The surface this nanobody covers, on a cupin type-2 domain-containing protein from Bacillales, is a tryptophan-bearing strand and the loops around it. It is rich in aromatic side chains, with an arginine and an aspartate adding charge. All the structures and effects on binding here are computed, not measured.

Target: MKRLLPFMSASDGKDAGGTAANDNVSAFYFEENGGIPNNPFLPVLIYHGVFKGRTDEIEKVFQKNNWGNNWVWTIFPYHHFHSNSHEVIAVRSGHAKVQLGGPQGKIFTISEGDCVLMPAGTGHKRIESGGGFAVTGGYPGGQDYDTQMRADETLRENIRKTGMPETDPVFGKNGPLFSYWTPEPGGKAG

Starting nanobody: EVQLLESGGGEVQPGGSLRLSCAASGFTGPILISSWYRQAPGKQREWVSTIFSDGITVYAESVKGRFTISRDNAKNTLYLQMSSLRAEDTAVYYCAKAGPGTLPKPGRPEGYDYWGQGTLVTVKP

Modelled complex:
């Protein structure tokens, strides 16, 4: 029972009850399950339709907000996470069912214009997709990142050490990210 | 010994078609990701297309709609059907495969366990 006790329980991916979010952002917490650690303090954020009608701007917006090392691909069809970086993805085309938060997490349908911000440790897996599904990814400061399929204590420590980004990937300074993400006591912004 | 052997390259006129094959042998474990890369003279190796173990495919923007990746699991062969070829498609084409131990990143050749030696595609100007 390490540092997981006293924080909010969100193992089923329920909304975190954020009343400070703007109308188009939802927040979901996930507890560790099935070898996927998730993030014990930070929720996954879904920005609904934020790029609808302007998906050709996704990379430019991410880069302007210092979320770089961008790519265009899909989501792997198995549960995986990044222990040492947060990740944002935005749907450029098509649609998918994705499972966030590990094998006991929640399945979401995401489509063109949606954006998903995953804190370090968040499990993600593509369940199915259609319509030419593609996403653009990005990372704070354009940092390099690992890819993992099963937690260990080293990876859990990496997740705990991954600091806060300087900017929201979509809205920059003062964006909705900062209404939901607060650093753990003793943590550092990243 | 694991081997990947590409074939099907050659010279074509602009607008032409080619089908590349990558015959695989010697595998004892699962393959999760299979990809085509290409490298033009003096340039970095560039991702072309990927097929995942579940059959989902993804394409680089520069080839989308013109190239089709596919596979025949019974023959352990990966294919790249290329159509509407352009001069900028001239390159050595490589197949690459990765199992569960190392996961490649989008657009980057690191993380693939196995690579072929390549097959040259030349599209005349």
């Amino acid at each position: 029972m390490k540092r997981l006790l006293p924080f909010m329980s969100a193992s089923d991916g329920k909304d975190a009850g954020g009343t400070a979010a703007n109308d188009n952002v939802s927040a979901f917490y996930f507890e560790e399950n099935g070898g996927i650690p998730n993030n014990p303090f930070l929720p996954v954020l879904i920005y609904h339709g934020v790029f609808k009608g302007r998906t050709d701007e996704i990379e430019k917006v991410f880069q302007k907000n210092n979320w770089g090392n961008n790519w265009v691909w899909t989501i792997f069809p198995y549960h995986h996470f990044h222990s040492n970086s947060h990740e944002v993805i935005a749907v450029r085309s098509g649609h998918a069912k994705v499972q966030l938060g590990g094998p006991q997490g929640k399945i979401f349908t995401i489509s063109e214009g949606d954006c998903v911000l995953m804190p370090a440790g968040t499990g993600h897996k593509r369940i199915e997709s259609g319509g030419g599904f593609a996403v653009t990814g990005g990372y704070p400061g354009g940092q390099d990142y690992d890819t993992q399929m099963r937690a260990d204590e080293t990876l859990r420590e990496n997740i705990r050490k991954t600091g806060m980004p300087e900017t929201d990937p979509v809205f920059g300074k003062n964006g909705p990210l900062f209404s939901y993400w607060t650093p753990e006591p003793g943590g550092k912004a990243g | 010994e694991v081997q990947l052997l590409e074939s099907g390259g050659g010279e074509v006129q602009p607008g032409g078609s080619l089908r590349l094959s990558c015959a695989a042998s010697g595998f004892t474990g699962p393959i999760l990701i299979s990809s085509w890369y290409r490298q033009a003279p003096g340039k970095q190796r560039e991702w072309v297309s990927t097929i995942f173990s579940d059959g989902i495919t993804v394409y680089a923007e520069s080839v989308k709609g013109r190239f089709t990746i596919s596979r025949d699991n019974a023959k352990n062969t990966l294919y790249l059907q290329m159509s509407s070829l352009r001069a900028e498609d001239t390159a050595v084409y490589y197949c690459a495969k990765a199992g569960p131990g190392t996961l490649p990143k989008p657009g980057r050749p690191e993380g693939y366990d196995y690579w072929g030696q390549g097959t040259l595609v030349t599209v005349k100007p």

Numbering runs sequentially along each chain and follows no antibody scheme. At the start, the binder's framework W47 and CDR2 T50 and F52 gather around target W73, while CDR1 meets target F76 and Y78. CDR2 also reaches target R126, and CDR3 reaches target D144. Each design mutates the baseline, meaning the best binder so far.

## Design 1: D54I/I56F/L103R

In CDR2, D54 touches target P77 and forms a salt bridge with target R126, which binder I56 also leans on. In CDR3, L103 sits against target Y78, T147 and M149. Compared with the starting baseline, these mutations produce much looser predicted binding.

The variant cannot be placed reliably on the target. Removing a salt bridge and putting a charge into a largely nonpolar contact are both plausible causes.

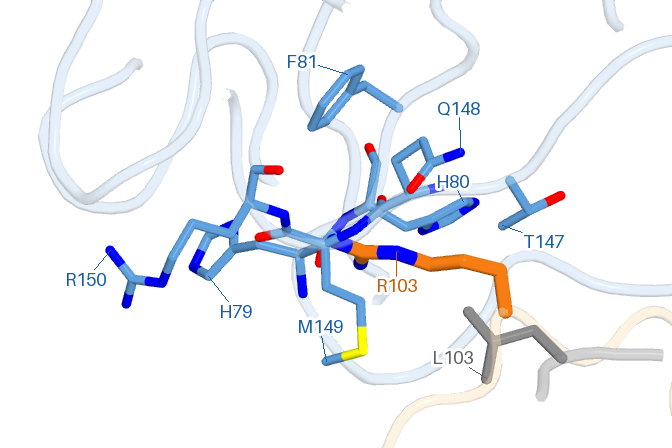
L103R overlaid on the earlier pose near target H79, H80, F81 and T147 to R150, with the old side chain gray, the new one orange and target residues blue. Only one of the repeated predictions is pictured each time, with dashes for its possible hydrogen bonds; the text follows the consensus of the predictions, so the two can differ.

## Design 2: S53D/G107L

Neither S53 in CDR2 nor G107 in CDR3 has a consistent contact with the target. Due to S53D/G107L, the modelled interaction is reinforced, and this becomes the baseline.

D53 lies against target Y78 and hydrogen bonds to it, including through the backbone. L107 meets target W73, and binder L32 now reaches target M149. Both mutated positions engage an aromatic residue, so either could account for the gain.

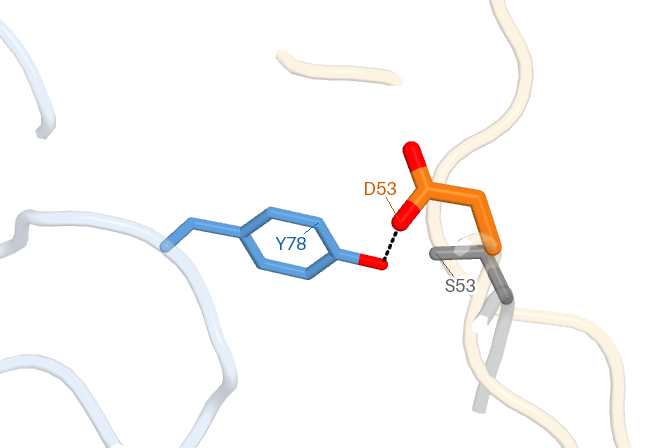
Binder S53D beside target Y78.

## Design 3: P104L/K105M

In CDR3, P104 only grazes target F76, while K105 forms a salt bridge with target D144 and lies along target Y145. With P104L/K105M, the predicted complex seems far more loosely bound, so neither is kept.

No dependable binding arrangement emerges. Methionine has roughly lysine's reach but no charge to pair with aspartate, and losing proline may also loosen the loop.

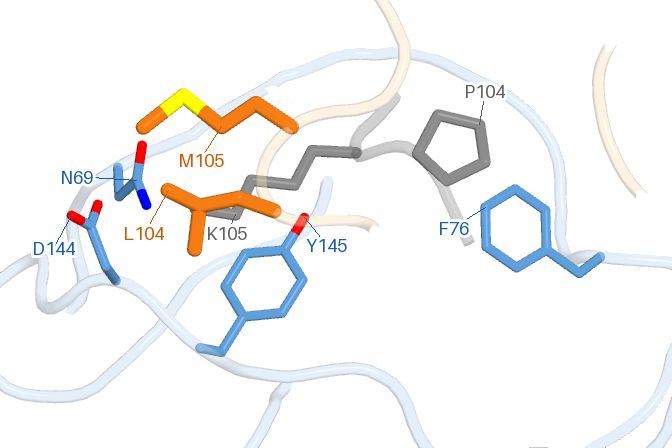
Binder P104L and K105M with target N69, F76, D144 and Y145.

## Design 4: D53S/R108H

This restores serine in place of D53, the CDR2 partner of target Y78, and replaces CDR3 R108, which in the baseline hydrogen bonds to target N69. The pair is predicted to be affinity-reducing and is dropped.

Neither S53 nor H108 holds a lasting contact. That fits a useful role for the lost hydrogen bonds, although I can't divide the cost between the two sites.

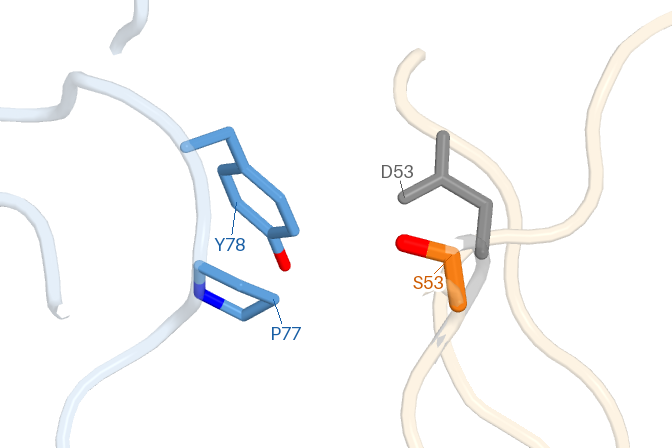
Binder D53S next to target P77 and Y78.

## Design 5: L32I/I33V/F52Y

In CDR1, L32 contacts target Y78 and M149, with a backbone hydrogen bond to the tyrosine, and I33 touches target F76. CDR2 F52 spans target W73, T74, F76, P77 and Y78. The variant is expected to associate far less readily than the baseline, which stays.

Its position is too uncertain to read contacts from. These mutations look conservative, but a shifted branch or an added hydroxyl could disturb a close fit among rings.

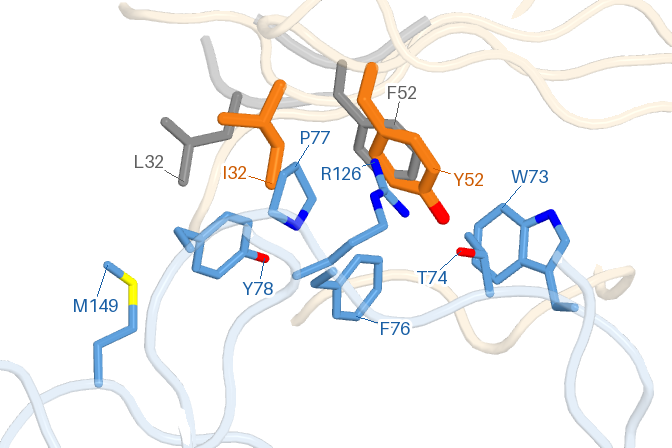
Binder F52Y and L32I among target W73, F76, P77, Y78 and M149.

## Design 6: I33W

Here only I33, the CDR1 contact with target F76, changes. Placed in the baseline, I33W shifts predicted binding unfavorably and is not carried forward.

The tryptophan reaches both F76 and Y78 on the target. However, binder L32 loses target M149, and binder D53 loses its backbone hydrogen bond to target Y78. The bulky ring probably makes room for itself at its neighbors' expense.

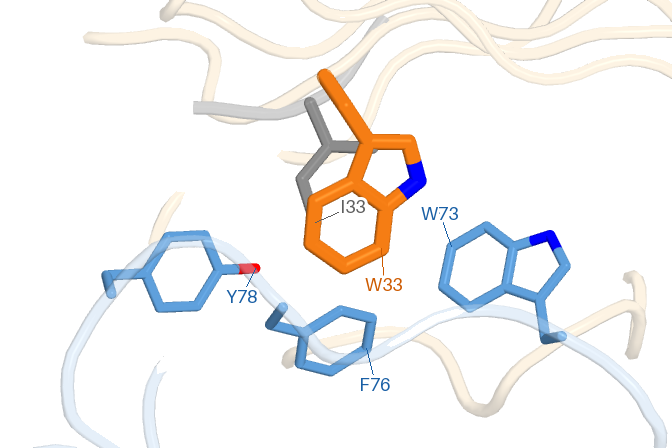
Binder I33W with target W73, F76 and Y78.

## Design 7: L103H/L107V

Both leucines are in CDR3, L103 against target F76, T147 and M149, and L107 against target W73. Relative to the baseline, the mutations produce much looser computed binding and are discarded.

There is no trustworthy placement to inspect. Histidine may be too polar for the first site, and valine may be too short for the second.

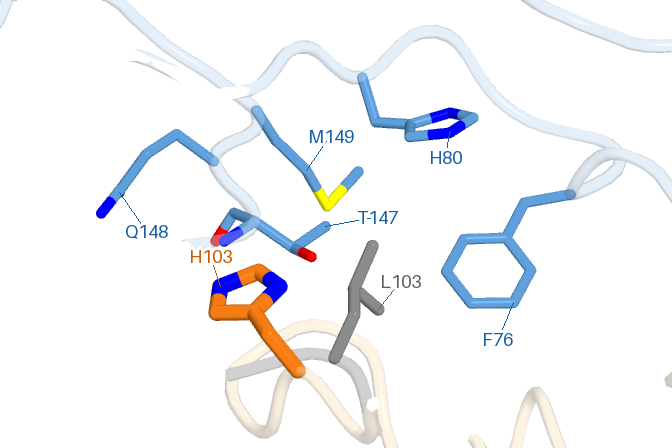
Binder L103H near target F76, H80, T147, Q148 and M149.

## Design 8: I33L/I56R/V58Y

I33 touches target F76, while in CDR2, I56 rests on target R126 and V58 on target W73 and T74. Due to these mutations, the predicted interaction is severely undermined, and the baseline stands.

The binder finds no clear position. An arginine facing target R126 could be repelled, and tyrosine could crowd target W73, but neither idea is tested alone.

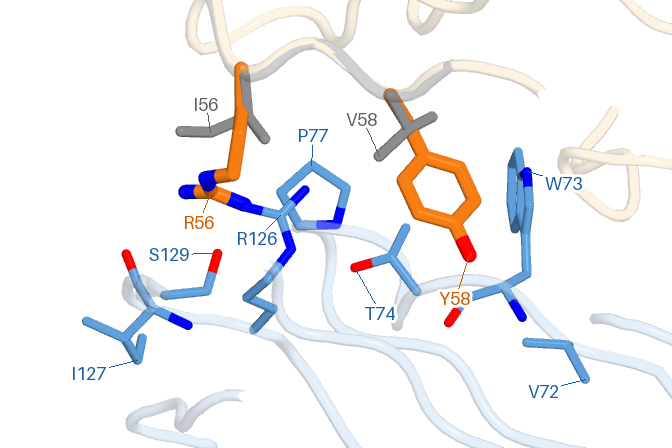
I56R and V58Y overlaid on the earlier pose near target W73, T74, P77 and R126.

## Design 9: L103P

This time L103 changes alone, at its contact with target F76, T147 and M149. With L103P, the modelled complex seems far more loosely bound, so leucine stays.

No reliable contacts can be assigned, but the single mutation shows that this position is sensitive. Proline has less reach and restricts the backbone, so it may spoil both the nonpolar contact and the shape of CDR3.

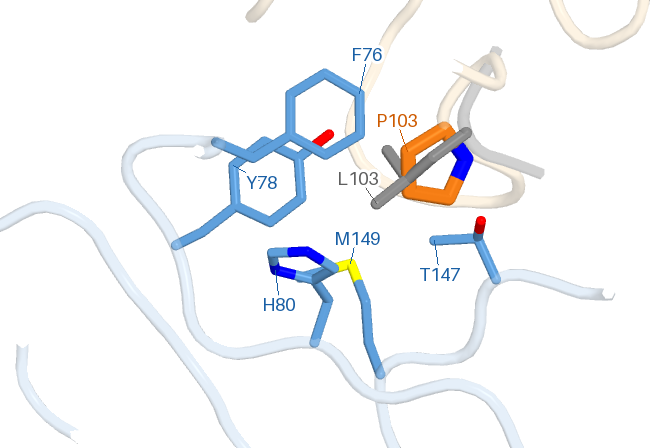
Binder L103P with target F76, Y78, H80, T147 and M149.

## Design 10: P106G

The ring of CDR3 P106 nestles against target W71 and W73. P106G comes out as affinity-reducing in the prediction and is set aside.

Glycine gains a backbone hydrogen bond to target Y145 but gives up the tryptophans, and binder D53 loses its backbone bond to target Y78. Proline likely offers both a good surface for aromatic rings and a stiffer loop.

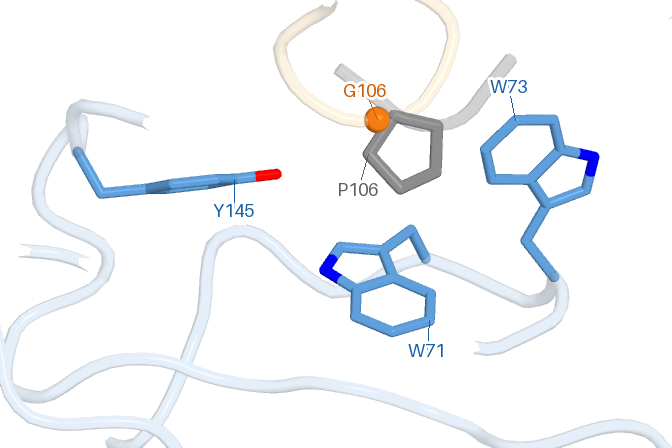
Binder P106G beside target W71, W73 and Y145.

## Design 11: I33Y/D54M/I56K

I33 meets target F76, D54 touches target P77 and pairs with target R126, and I56 lies against that same arginine. This variant is predicted to associate much less readily than the baseline and is dropped.

Its binding geometry is unresolved. Removing an acid and adding a base beside target R126 looks electrostatically costly, and tyrosine at binder position 33 may crowd its neighbors.

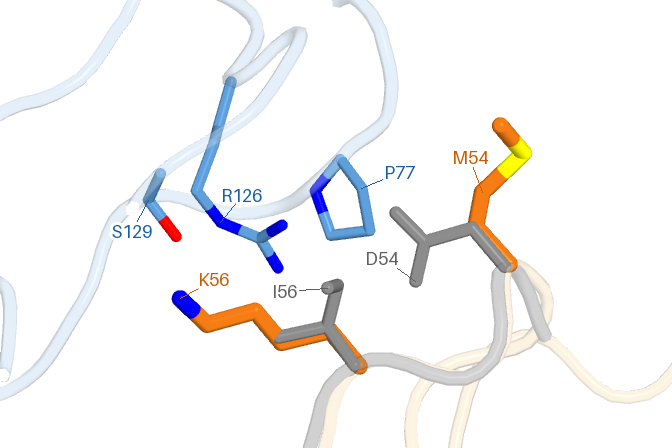
D54M and I56K overlaid on the earlier pose near target P77, R126 and S129.

## Design 12: P106L/L107I

In CDR3, P106 contacts target W71 and W73, and L107 shares the latter. Introduced into the baseline, P106L/L107I shifts computed binding unfavorably, so neither is retained.

L106 still touches both tryptophans, and binder L103 picks up target H80. But I107 has no stable contact, and binder K105 comes away from target Y145. The loop seems to rearrange, suggesting that shape matters here as well as hydrophobicity.

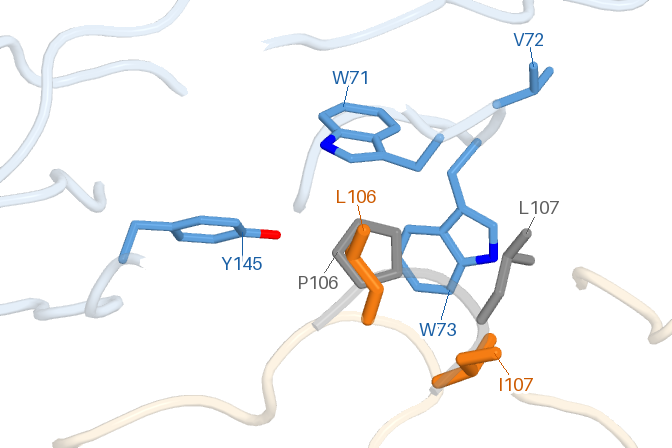
Binder P106L and L107I with target W71, V72, W73 and Y145.

## Design 13: I33H/R108Y

I33 in CDR1 rests against target F76, and R108 in CDR3 hydrogen bonds to target N69. Compared with the baseline, this pair produces far looser predicted binding and is rejected.

Without a credible placement, the cause is uncertain. Histidine brings polarity to a nonpolar contact, while tyrosine may not reproduce arginine's flexible hydrogen bonding.

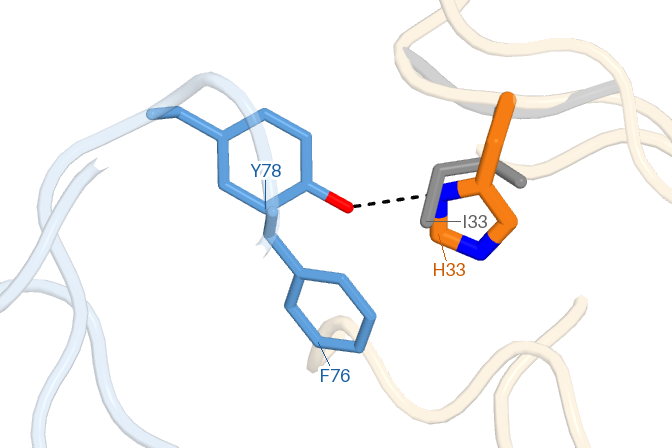
Binder I33H beside target F76 and Y78.

## Design 14: I56G

This removes the CDR2 side chain that leans on target R126. Due to I56G, the predicted interaction is reinforced, giving a new baseline.

G56 makes no regular contact, and binder D54 loses target P77. Over in CDR3, though, L103 gains target Y78 and H80, and P104 settles against target F76. The local contacts don't explain the gain; perhaps less bulk or a freer backbone lets the whole binder seat better.

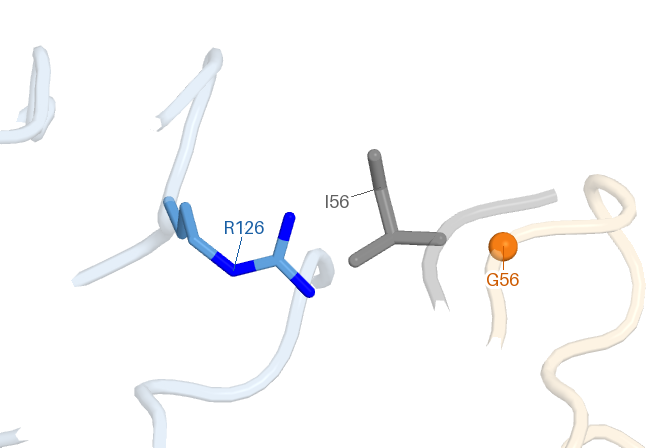
Binder I56G next to target R126.

## Design 15: L32I/F52V

L32 contacts target Y78 and M149, and F52 now spans target W73, F76, P77 and Y78. With L32I/F52V, the computed complex seems much more loosely bound, and the baseline is unchanged.

No convincing arrangement is found. Valine probably cannot cover what the phenyl ring does. Still, both designs that alter F52 also carry L32I, so the CDR1 mutation could be responsible too.

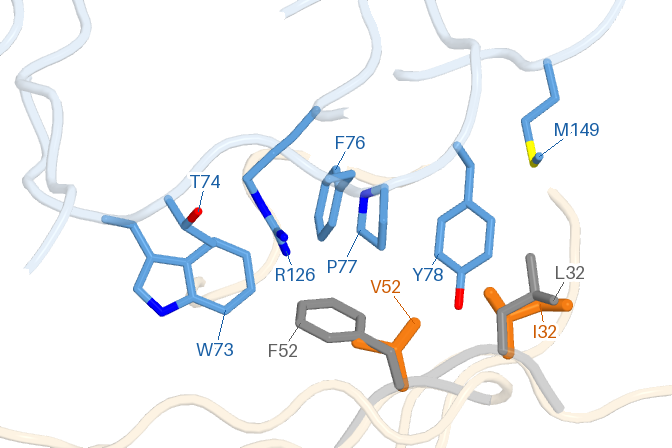
F52V and L32I overlaid on the earlier pose near target W73, F76, P77, Y78 and M149.

## Design 16: I33V/K105R/L107N

I33 touches target F76, K105 engages target D144 and Y145, and L107 lies on target W73. Placed in the baseline, the three mutations shift predicted binding favorably and are kept.

V33 only brushes target F76 and Y78. R105 preserves the salt bridge to target D144, the contact with target Y145 and the hydrogen bond to that tyrosine's backbone. N107 stays against target W73 and adds a hydrogen bond to the backbone of target V72, while binder P106 gains target F76. An amide pairing with the strand is an attractive explanation, but no design isolates it.

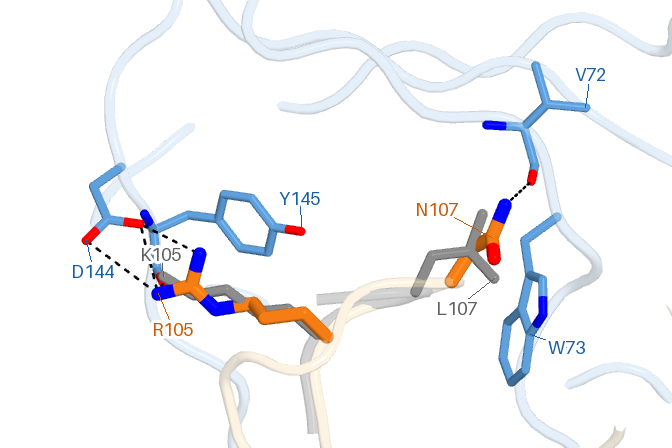
Binder K105R and L107N with target V72, W73, D144 and Y145.

## What this target wants

Design 16 is the best overall. It carries I33V/S53D/I56G/K105R/G107N relative to the start, is predicted to bind far better, and has a confidently modelled interface.

Final nanobody: EVQLLESGGGEVQPGGSLRLSCAASGFTGPILVSSWYRQAPGKQREWVSTIFDDGGTVYAESVKGRFTISRDNAKNTLYLQMSSLRAEDTAVYYCAKAGPGTLPRPNRPEGYDYWGQGTLVTVKP

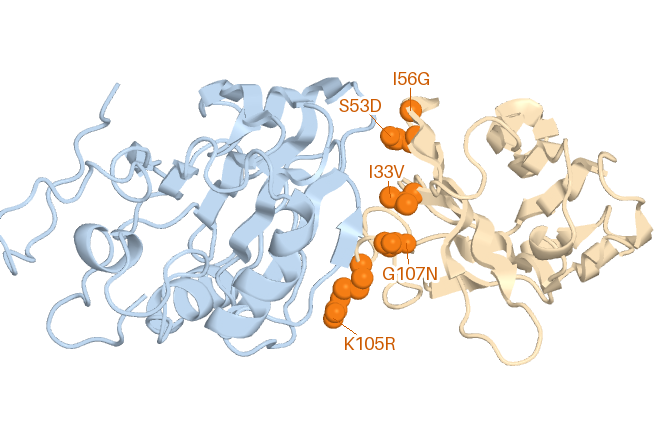
The whole final complex, with the target pale blue, the binder pale orange and side chains that differ from the start as orange spheres.

The predictions favor closely fitted, mostly nonpolar cover for the target's aromatics. Binder W47, T50 and F52 meet target W73, binder L32 and L103 bridge target Y78 and M149, and binder P106 lies against both target tryptophans. Single mutations support leucine at 103 and proline at 106. The evidence for L32 and F52 is joint, and W47 and T50 are untested.

Around that core, they favor polar partners: aspartate at binder 53 for target Y78, a positive charge at 105 for target D144, asparagine at 107 for the backbone of target V72, and arginine at 108 for target N69 and N70. Each preference rests on combined mutations.

They also favor glycine at binder 56 and a modest aliphatic residue at 33. Avoid tryptophan at 33, proline at 103 and glycine at 106, and be wary of combinations that remove binder D54 or put bulk or positive charge beside target R126.